# A minibinder against peroxiredoxin

The target is peroxiredoxin: MKIKKIEKLLVIVNSGMDKPYNQYASYAIAFAAKKIHNIPDVMIFYGPQGTEMAKKGNLAKLTFSEDVKKLIAGQFEGLNPEDLPDNLEQMARFVSDSLGVKIGSCATFHVAGGFATSVEDTTNIEDFIMPVKIPDAVEGALSADKILYF

The starting binder is: SEELQEYRNGIDARRFFAEYLLPYVDKLTPEGRKNFERLVAFADEIEAIGVENMTEAHKREYDELEPVFFRLAFAYAFGPGGLEEFRAAASN

Predicted complex (target, then binder):
């Protein structure tokens, strides 16, 4: 099978804290897509239940224990456990600030989830996560070359 | 159904990841290679039978492979050269 050239990858995360592996996997894939495969436009987008991951503090709760770091490092030659991040917030800030991976979250569901009073209210939202309104989310999905769902 | 769509989504993600990892298979440890082959073999089997025809044994294997997929995905992300940039950013 041949992989077509992908210029825009959209990683939609509809699950929240109830599916922690989805949260980890989504960031690992976005990182690899941007850094290793040089896909120029990579975005993680939090949908309905996934928007709870945009709430301040929740990504930091998803840690990498020493045992987990050893298991990860054991899969690839030359990778040491101490080389891995301590939690998913560190990972998210790095991919956003240093690699230019866009991280968005559905503002309507911030309100529906009870941690925002309006779609403009970002007081409880991580500062590196962009609130997105529904029309812009639809346009983003329609323009993506590949969409993955978590 | 919602469950069926979740399995479709997960298999799609695992296959996408496997295709991107394929050029680096020689960098996997023996354990990593075994886990990668297990992940691919399962995804190939589900694609052949269709997600709608997964048995309870398939659903258990899917669940057992979730941490395997996670470990491989992170090992791959940091293995080929992402490590140094992350350490430098974390130190500042």
């Amino acid at each position: 099978m041949k992989i077509k050239k992908i210029e825009k990858l959209l990683v939609i995360v509809n699950s929240g804290m109830d599916k922690p592996y989805n949260q980890y996997a989504s960031y690992a894939i976005a990182f690899a897509a941007k850094k290793i495969h040089n896909i120029p436009d990579v975005m993680i987008f939090y949908g309905p239940q996934g928007t709870e991951m945009a709430k301040k503090g929740n990504l930091a709760k998803l840690t990498f224990s020493e045992d987990v770091k050893k298991l990860i490092a054991g899969q690839f030659e030359g990778l040491n456990p101490e080389d891995l991040p301590d939690n998913l917030e560190q990972m998210a800030r790095f991919v956003s600030d240093s690699l230019g991976v866009k991280i968005g979250s559905c503002a309507t569901f911030h309100v529906a989830g009870g941690f925002a009073t309006s779609v403009e209210d970002t007081t409880n939202i991580e500062d590196f996560i962009m609130p997105v309104k529904i029309p812009d989310a639809v346009e983003g999905a329609l323009s993506a070359d590949k969409i993955l769902y978590f | 159904s919602e469950e069926l769509q979740e399995y479709r989504n997960g298999i799609d993600a695992r296959r996408f990841f496997a295709e991107y990892l394929l050029p680096y298979v020689d960098k996997l440890t023996p354990e990593g290679r075994k886990n990668f082959e297990r992940l691919v073999a399962f995804a190939d089997e589900i694609e052949a039978i269709g997600v709608e025809n997964m048995t309870e044994a398939h659903k258990r294997e899917y669940d057992e492979l979730e941490p395997v997929f996670f470990r491989l995905a992170f090992a791959y992300a940091f293995g080929p050269g992402g490590l140094e940039e992350f350490r430098a950013a974390a130190s500042n």

All structures and binding outcomes here are computed predictions of interface quality, and none has been tested by experiment.

1. We begin with the binder mutations Asn9Tyr and Leu28Phe, and predicted binding is essentially unchanged. Position 9 still rests on target Tyr149, and loop position 28 on target Phe76. The aromatic rings find no new partners, and the starting design remains the reference, our best design so far.

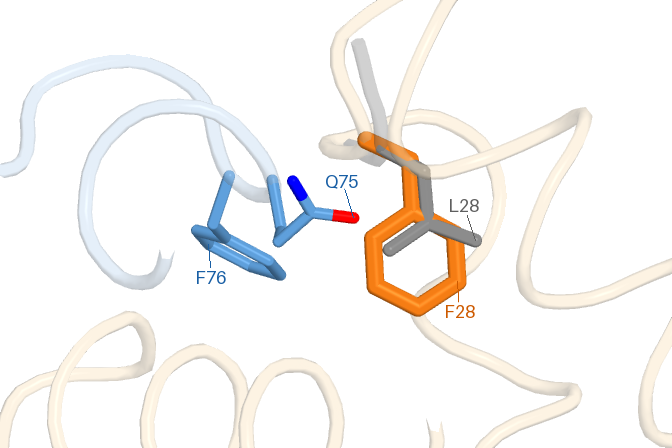
Leu28Phe beside target Gln75 and Phe76, with the old side chain gray, the new one orange and target residues blue. These views use one predicted model apiece and draw its polar contacts as dashes; the text follows the consensus of the predictions, so the two can differ.

2. Phe16Ala with Asn35Leu is predicted to bind far more weakly. In the reference, Phe16 in helix 1 lies against target Ile6, Leu9, Ile29, Lys146 and Leu148, while Asn35 in helix 2 hydrogen-bonds to target Gln75. The variant cannot be placed reliably on the target, so we can only infer that losing the ring, the hydrogen bond or both is responsible.

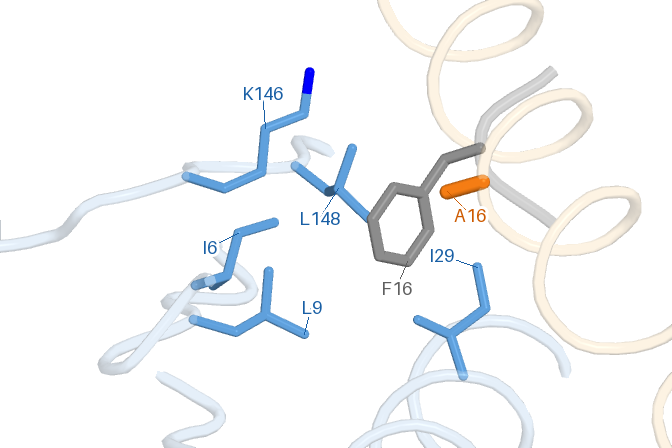
Phe16Ala with target Ile6, Leu9, Ile29, Lys146 and Leu148.

3. Glu6Asp, in helix 1, leaves computed binding about level. Glutamate forms a salt bridge with target Lys19, whereas the shorter aspartate makes no lasting contact. That bridge seems to contribute little, and we keep the reference.

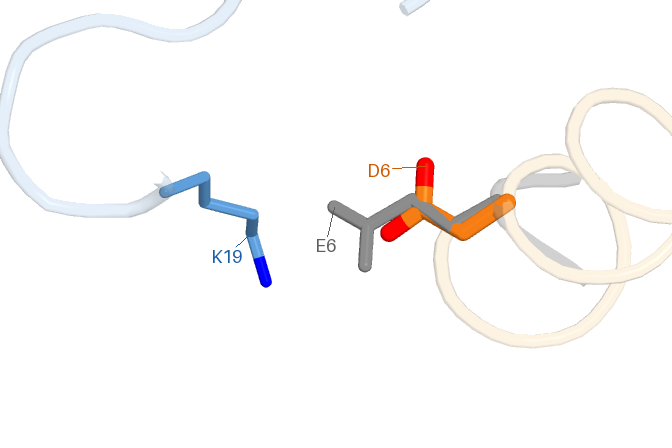
Glu6Asp with target Lys19.

4. Ala75Tyr, in helix 3, underperforms in silico. Alanine sits against target Ile72 and Gln75; tyrosine meets target Phe76 instead. Binder Lys27 and Pro80 lose their packing against that ring, and binder Tyr76 loses its hydrogen bond to target His37. The large side chain probably crowds its neighbors.

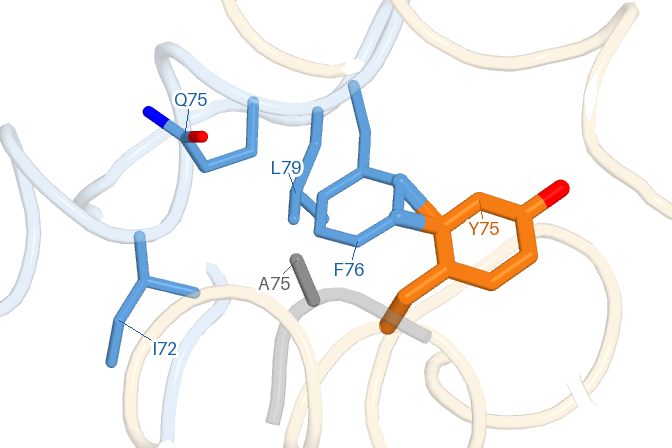
Ala75Tyr with target Ile72, Gln75, Phe76 and Leu79.

5. With Asn35Asp, predicted affinity holds steady. Aspartate hydrogen-bonds to target Gln75, as asparagine does. That glutamine gains a backbone hydrogen bond with binder Leu72 but loses its bond to binder Glu31 and its packing with binder Arg71. The exchanges may cancel, and the reference stands.

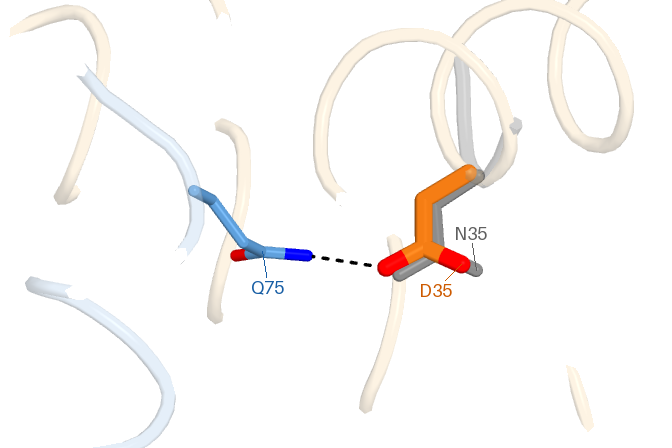
Asn35Asp with target Gln75.

6. Arg71Leu, in helix 3, is predicted to bind more tightly. Both side chains touch the target's Leu71, Ile72 and Gln75, and binder Leu72 actually loses its contact with that glutamine, so contacts alone do not explain the gain. Plausibly, leucine suits this largely nonpolar patch better than a charged group does. This variant becomes the reference.

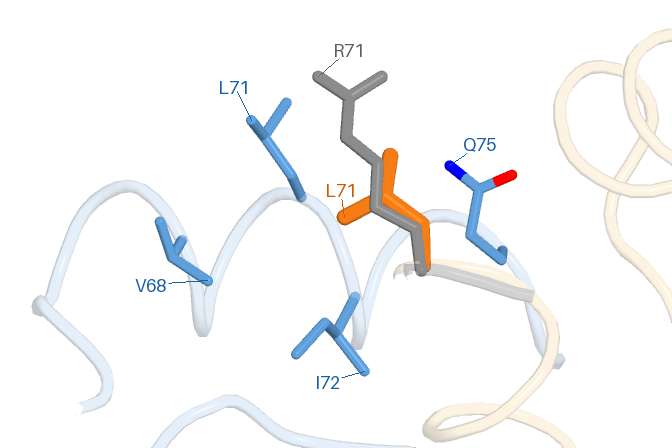
Arg71Leu with target Val68, Leu71, Ile72 and Gln75.

7. This step pairs Asp12Trp with Phe74Trp, and computed binding goes down. Position 12 trades its salt bridge with target Lys146 for packing on that lysine and target Leu148. In helix 3, Trp74 keeps the contacts with target Tyr24, Ala28, Phe64, Ile72 and Met91 and adds Tyr27 and Leu88. However, binder Phe16 and Phe69 both come away from target Ile29. Either added bulk or the lost bridge could be the cost.

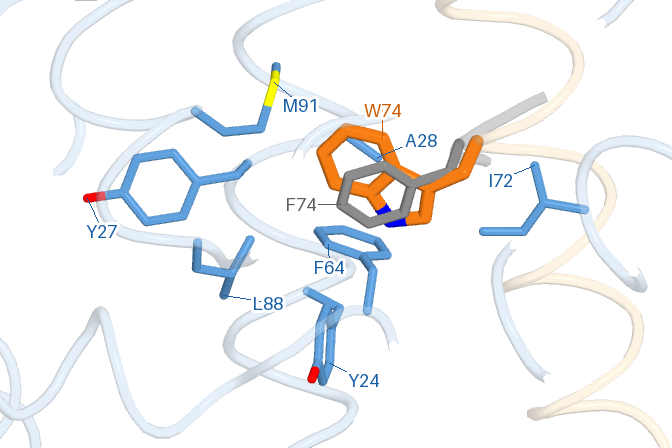
Phe74Trp with target Tyr24, Tyr27, Ala28, Phe64, Ile72, Leu88 and Met91.

8. Ala75Gly with Phe86Leu performs much like the reference in silico. Glycine gives up the contact with target Gln75 and only grazes its surroundings. In helix 4, Leu86 keeps target Phe94 but loses Pro85. Smaller residues appear tolerable at both positions, though neither is carried forward.

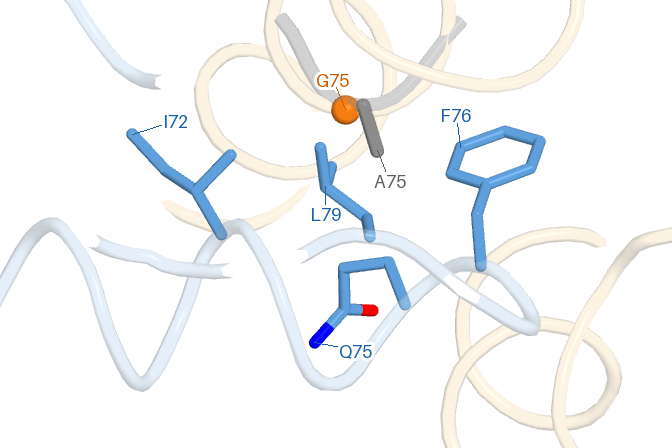
Ala75Gly with target Ile72, Gln75, Phe76 and Leu79.

9. Glu85Ser, in helix 4, is computed to be neutral. Glutamate lies against target Lys35 and Phe94 and forms a salt bridge with the lysine; serine retains only the packing on the lysine. This bridge also looks dispensable, and the reference is unchanged.

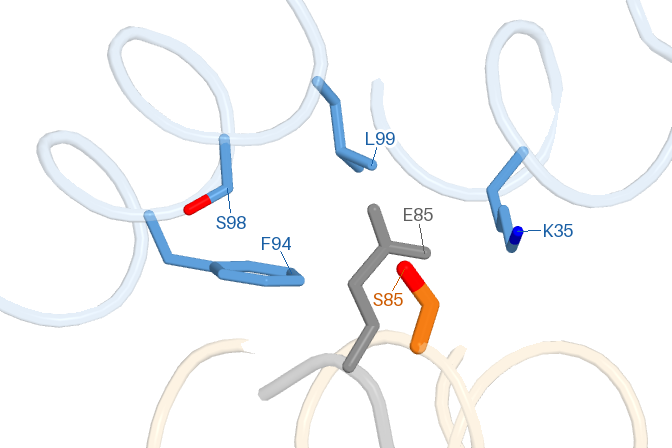
Glu85Ser with target Lys35, Phe94, Ser98 and Leu99.

10. For Glu66Val with Tyr76Ser, both in helix 3, predicted affinity is lower. Position 66 touches target Tyr21 before and after, and in this comparison position 76 likewise stays on target Phe76. The contacts offer no clear explanation, and we cannot separate the loss of a charge from the loss of a ring.

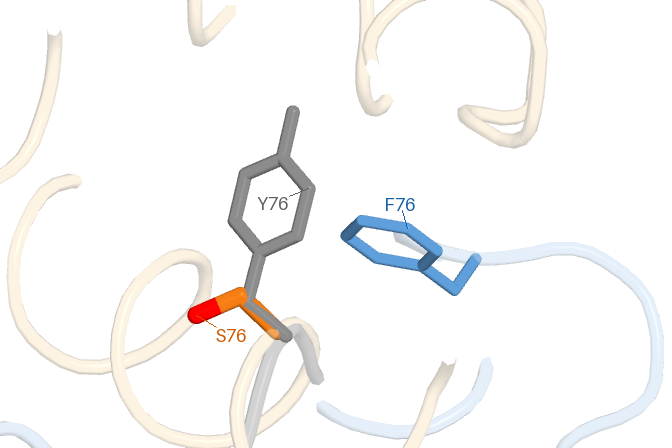
Tyr76Ser with target Phe76.

11. Leu21His, in helix 1, makes little difference to computed binding. Leucine only brushes target His37, while histidine settles against it. The closer contact brings no evident benefit, so we stay with leucine.

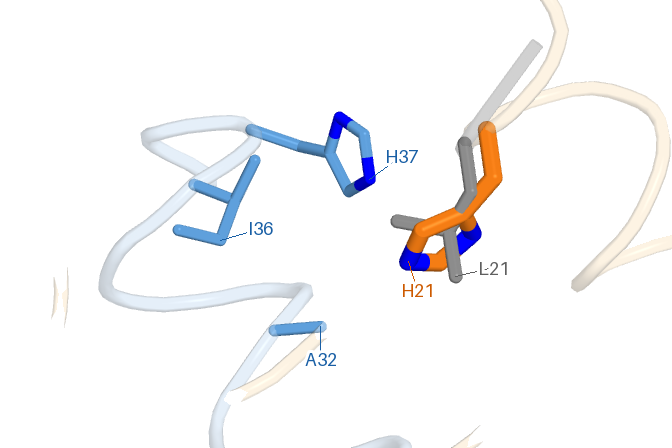
Leu21His with target Ala32, Ile36 and His37.

12. Leu83Gly, in helix 4, outperforms the reference in silico. Leucine presses on the target's Asp83, which glycine hardly reaches, and binder Phe86 now gains contacts with target Leu84 and Gln90. Removing a greasy side chain from beside a carboxylate may let this helix seat better. Gly83 joins Leu71 in the reference.

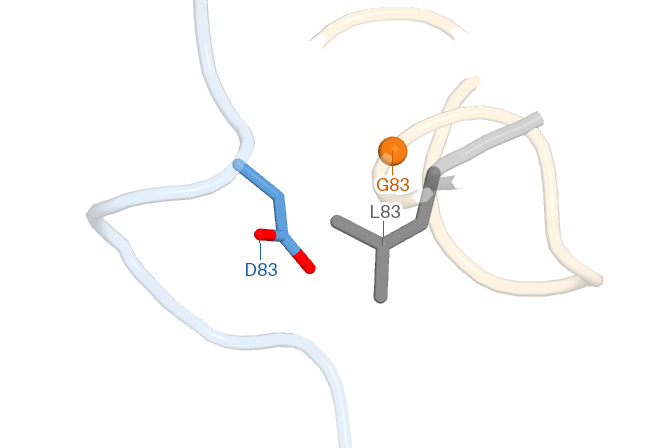
Leu83Gly with target Asp83.

13. Phe16Ala with Glu84Lys is computed to be unfavorable. Alanine holds none of the ring's contacts with target Ile6, Leu9, Ile29, Lys146 and Leu148, while position 84 scarcely meets target Asp83 with either charge. Binder Glu6 also loses its bridge to target Lys19, and binder Phe78 its contact with target Phe31. Together with step 2, this points toward the missing ring, although Phe16Ala is not isolated in either step.

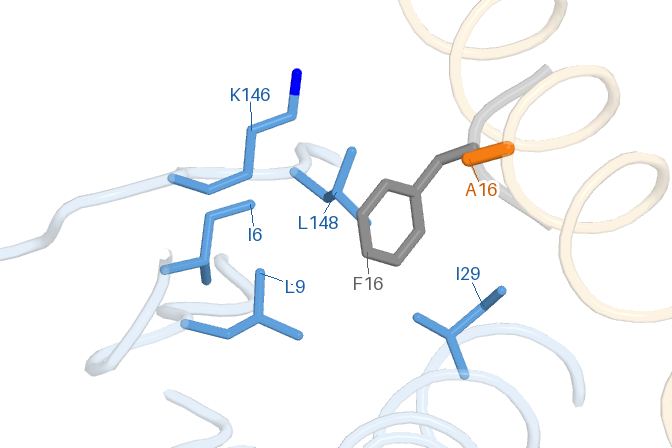
Phe16Ala amid target Ile6, Leu9, Ile29, Lys146 and Leu148.

14. Combining Pro67Lys and Gly83Tyr gives a design predicted to bind more weakly. Position 67, in helix 3, stays on target Tyr21. Tyr83 reaches target Leu79 and Asp83, but binder Phe86 loses target Leu84. That partly reverses the change in step 12 and suggests that bulk at 83 interferes, though the lysine may contribute.

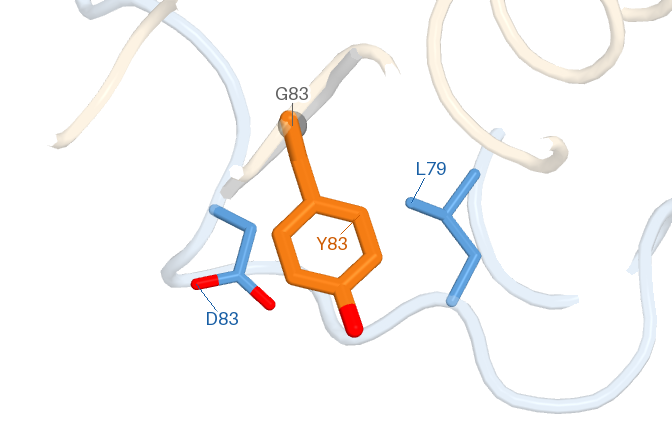
Gly83Tyr with target Leu79 and Asp83.

15. With Pro80Ile and Gly83Asn, predicted affinity is about the same. Isoleucine takes over the loop proline's contacts with target Ile36 and Phe76, and asparagine hydrogen-bonds to target Asp83, while contacts elsewhere come and go. A compact polar residue seems acceptable beside that carboxylate, but the reference keeps proline and glycine.

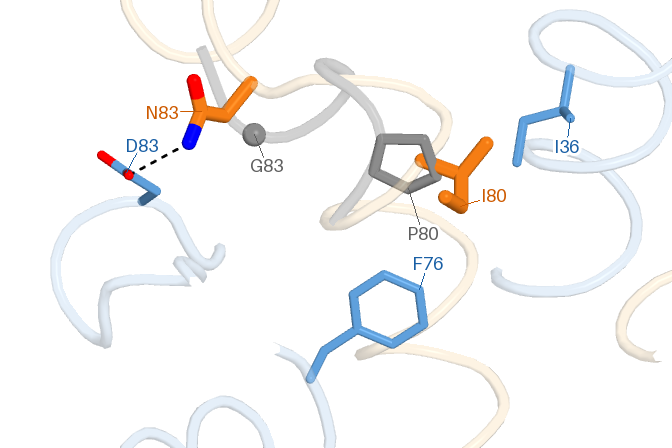
Pro80Ile and Gly83Asn with target Ile36, Phe76 and Asp83.

16. Ala73Leu with Phe78Leu, both in helix 3, roughly matches the reference in silico. Where alanine just skims target Ala28, Leu73 engages target Ala25, Ala28 and Ile29. Leu78 retains target Phe31 and Leu84 but gives up Leu79, Pro85 and Met91. Gains and losses may offset each other, and neither mutation is kept.

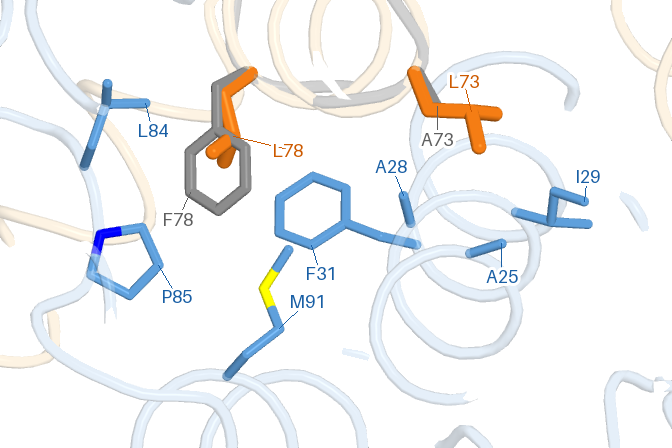
Phe78Leu and Ala73Leu with target Ala25, Ala28, Ile29, Phe31, Leu84, Pro85 and Met91.

17. Next come Thr29Ile and Glu66Ile, and computed binding goes down. The loop threonine hydrogen-bonds through its hydroxyl to the backbone of target Gly74 and Gln75. Isoleucine cannot do this; it keeps the main-chain bond to Gln75 but loses target Phe76 and Glu77. Position 66 stays on target Tyr21, while binder Pro67 leaves that ring and binder Glu31 leaves target Gln75. The missing hydroxyl is a plausible cause, but step 10 also replaces Glu66 and underperforms, so either mutation may matter.

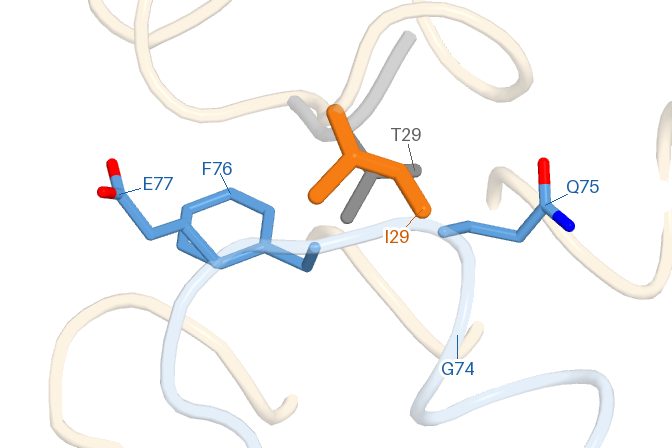
Thr29Ile with target Gly74, Gln75, Phe76 and Glu77.

18. For Tyr20Met with Phe74Met, predicted affinity is higher. In helix 1, Tyr20 contacts target His37 and Ile39. Met20 leaves Ile39, keeps the packing and backbone hydrogen bond with His37, and reaches target Ile3, Ile29, Ala32 and Ala33. Met74 retains target Phe64, Ile72 and Met91 while releasing Tyr24 and Ala28. Binder Phe16, Phe17 and Ala77 gain contacts with target Ile3, Ile29 and Ala28, respectively. Flexible methionines may fit these nonpolar surfaces better than rigid rings, though the credit belongs to the pair. Both enter the reference.

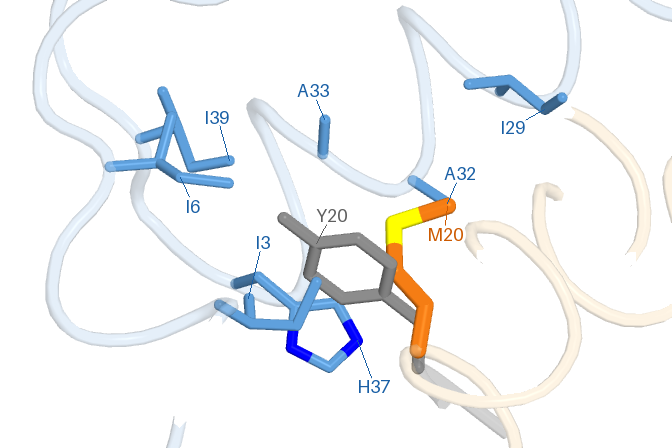
Tyr20Met with target Ile3, Ile6, Ile29, Ala32, Ala33, His37 and Ile39.

The best design overall carries Tyr20Met, Arg71Leu, Phe74Met and Leu83Gly, and it is predicted to bind far more tightly than the start.

Its sequence is: SEELQEYRNGIDARRFFAEMLLPYVDKLTPEGRKNFERLVAFADEIEAIGVENMTEAHKREYDELEPVFFLLAMAYAFGPGGGEEFRAAASN

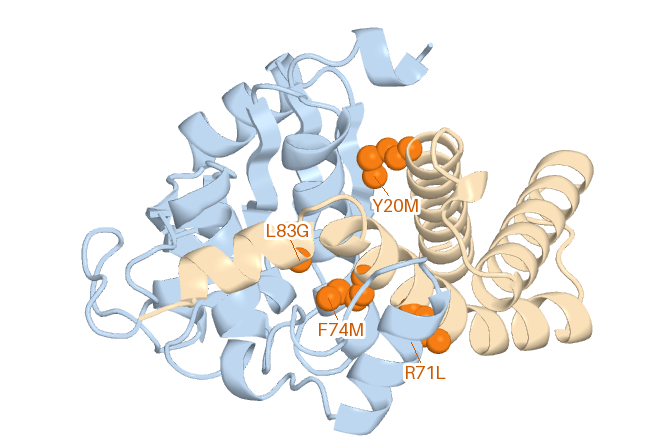
The final complex, with the target pale blue, the binder pale orange and side chains that differ from the start as orange spheres.

So what does this target want from a binder? The predictions favor a broad nonpolar face with side chains sized to fit. In helix 1, that means Phe16 against target Ile6, Leu9 and Leu148, with Met20 reaching toward target Ile29 and Ala33. In helix 3, it means leucine rather than arginine at 71 and, alongside Met20, methionine at 74 against target Phe64, Ile72 and Met91. Binder Phe69, Phe70, Phe78 and Phe86 extend this face, although the first two are untested and the others accept leucine in paired mutations.

The predictions also favor small residues at binder positions 75 and 83: alanine or glycine at the first, glycine or perhaps asparagine at the second. On the evidence of paired mutations, they support keeping Thr29 for its hydrogen bonds to the target backbone, along with Asp12, Glu66 and Tyr76. The salt bridges from binder Glu6 and Glu85 each appear optional. What the predictions discourage is tyrosine at 75, bulky residues at 83 and, less certainly, removing the Phe16 ring or enlarging position 74 to tryptophan.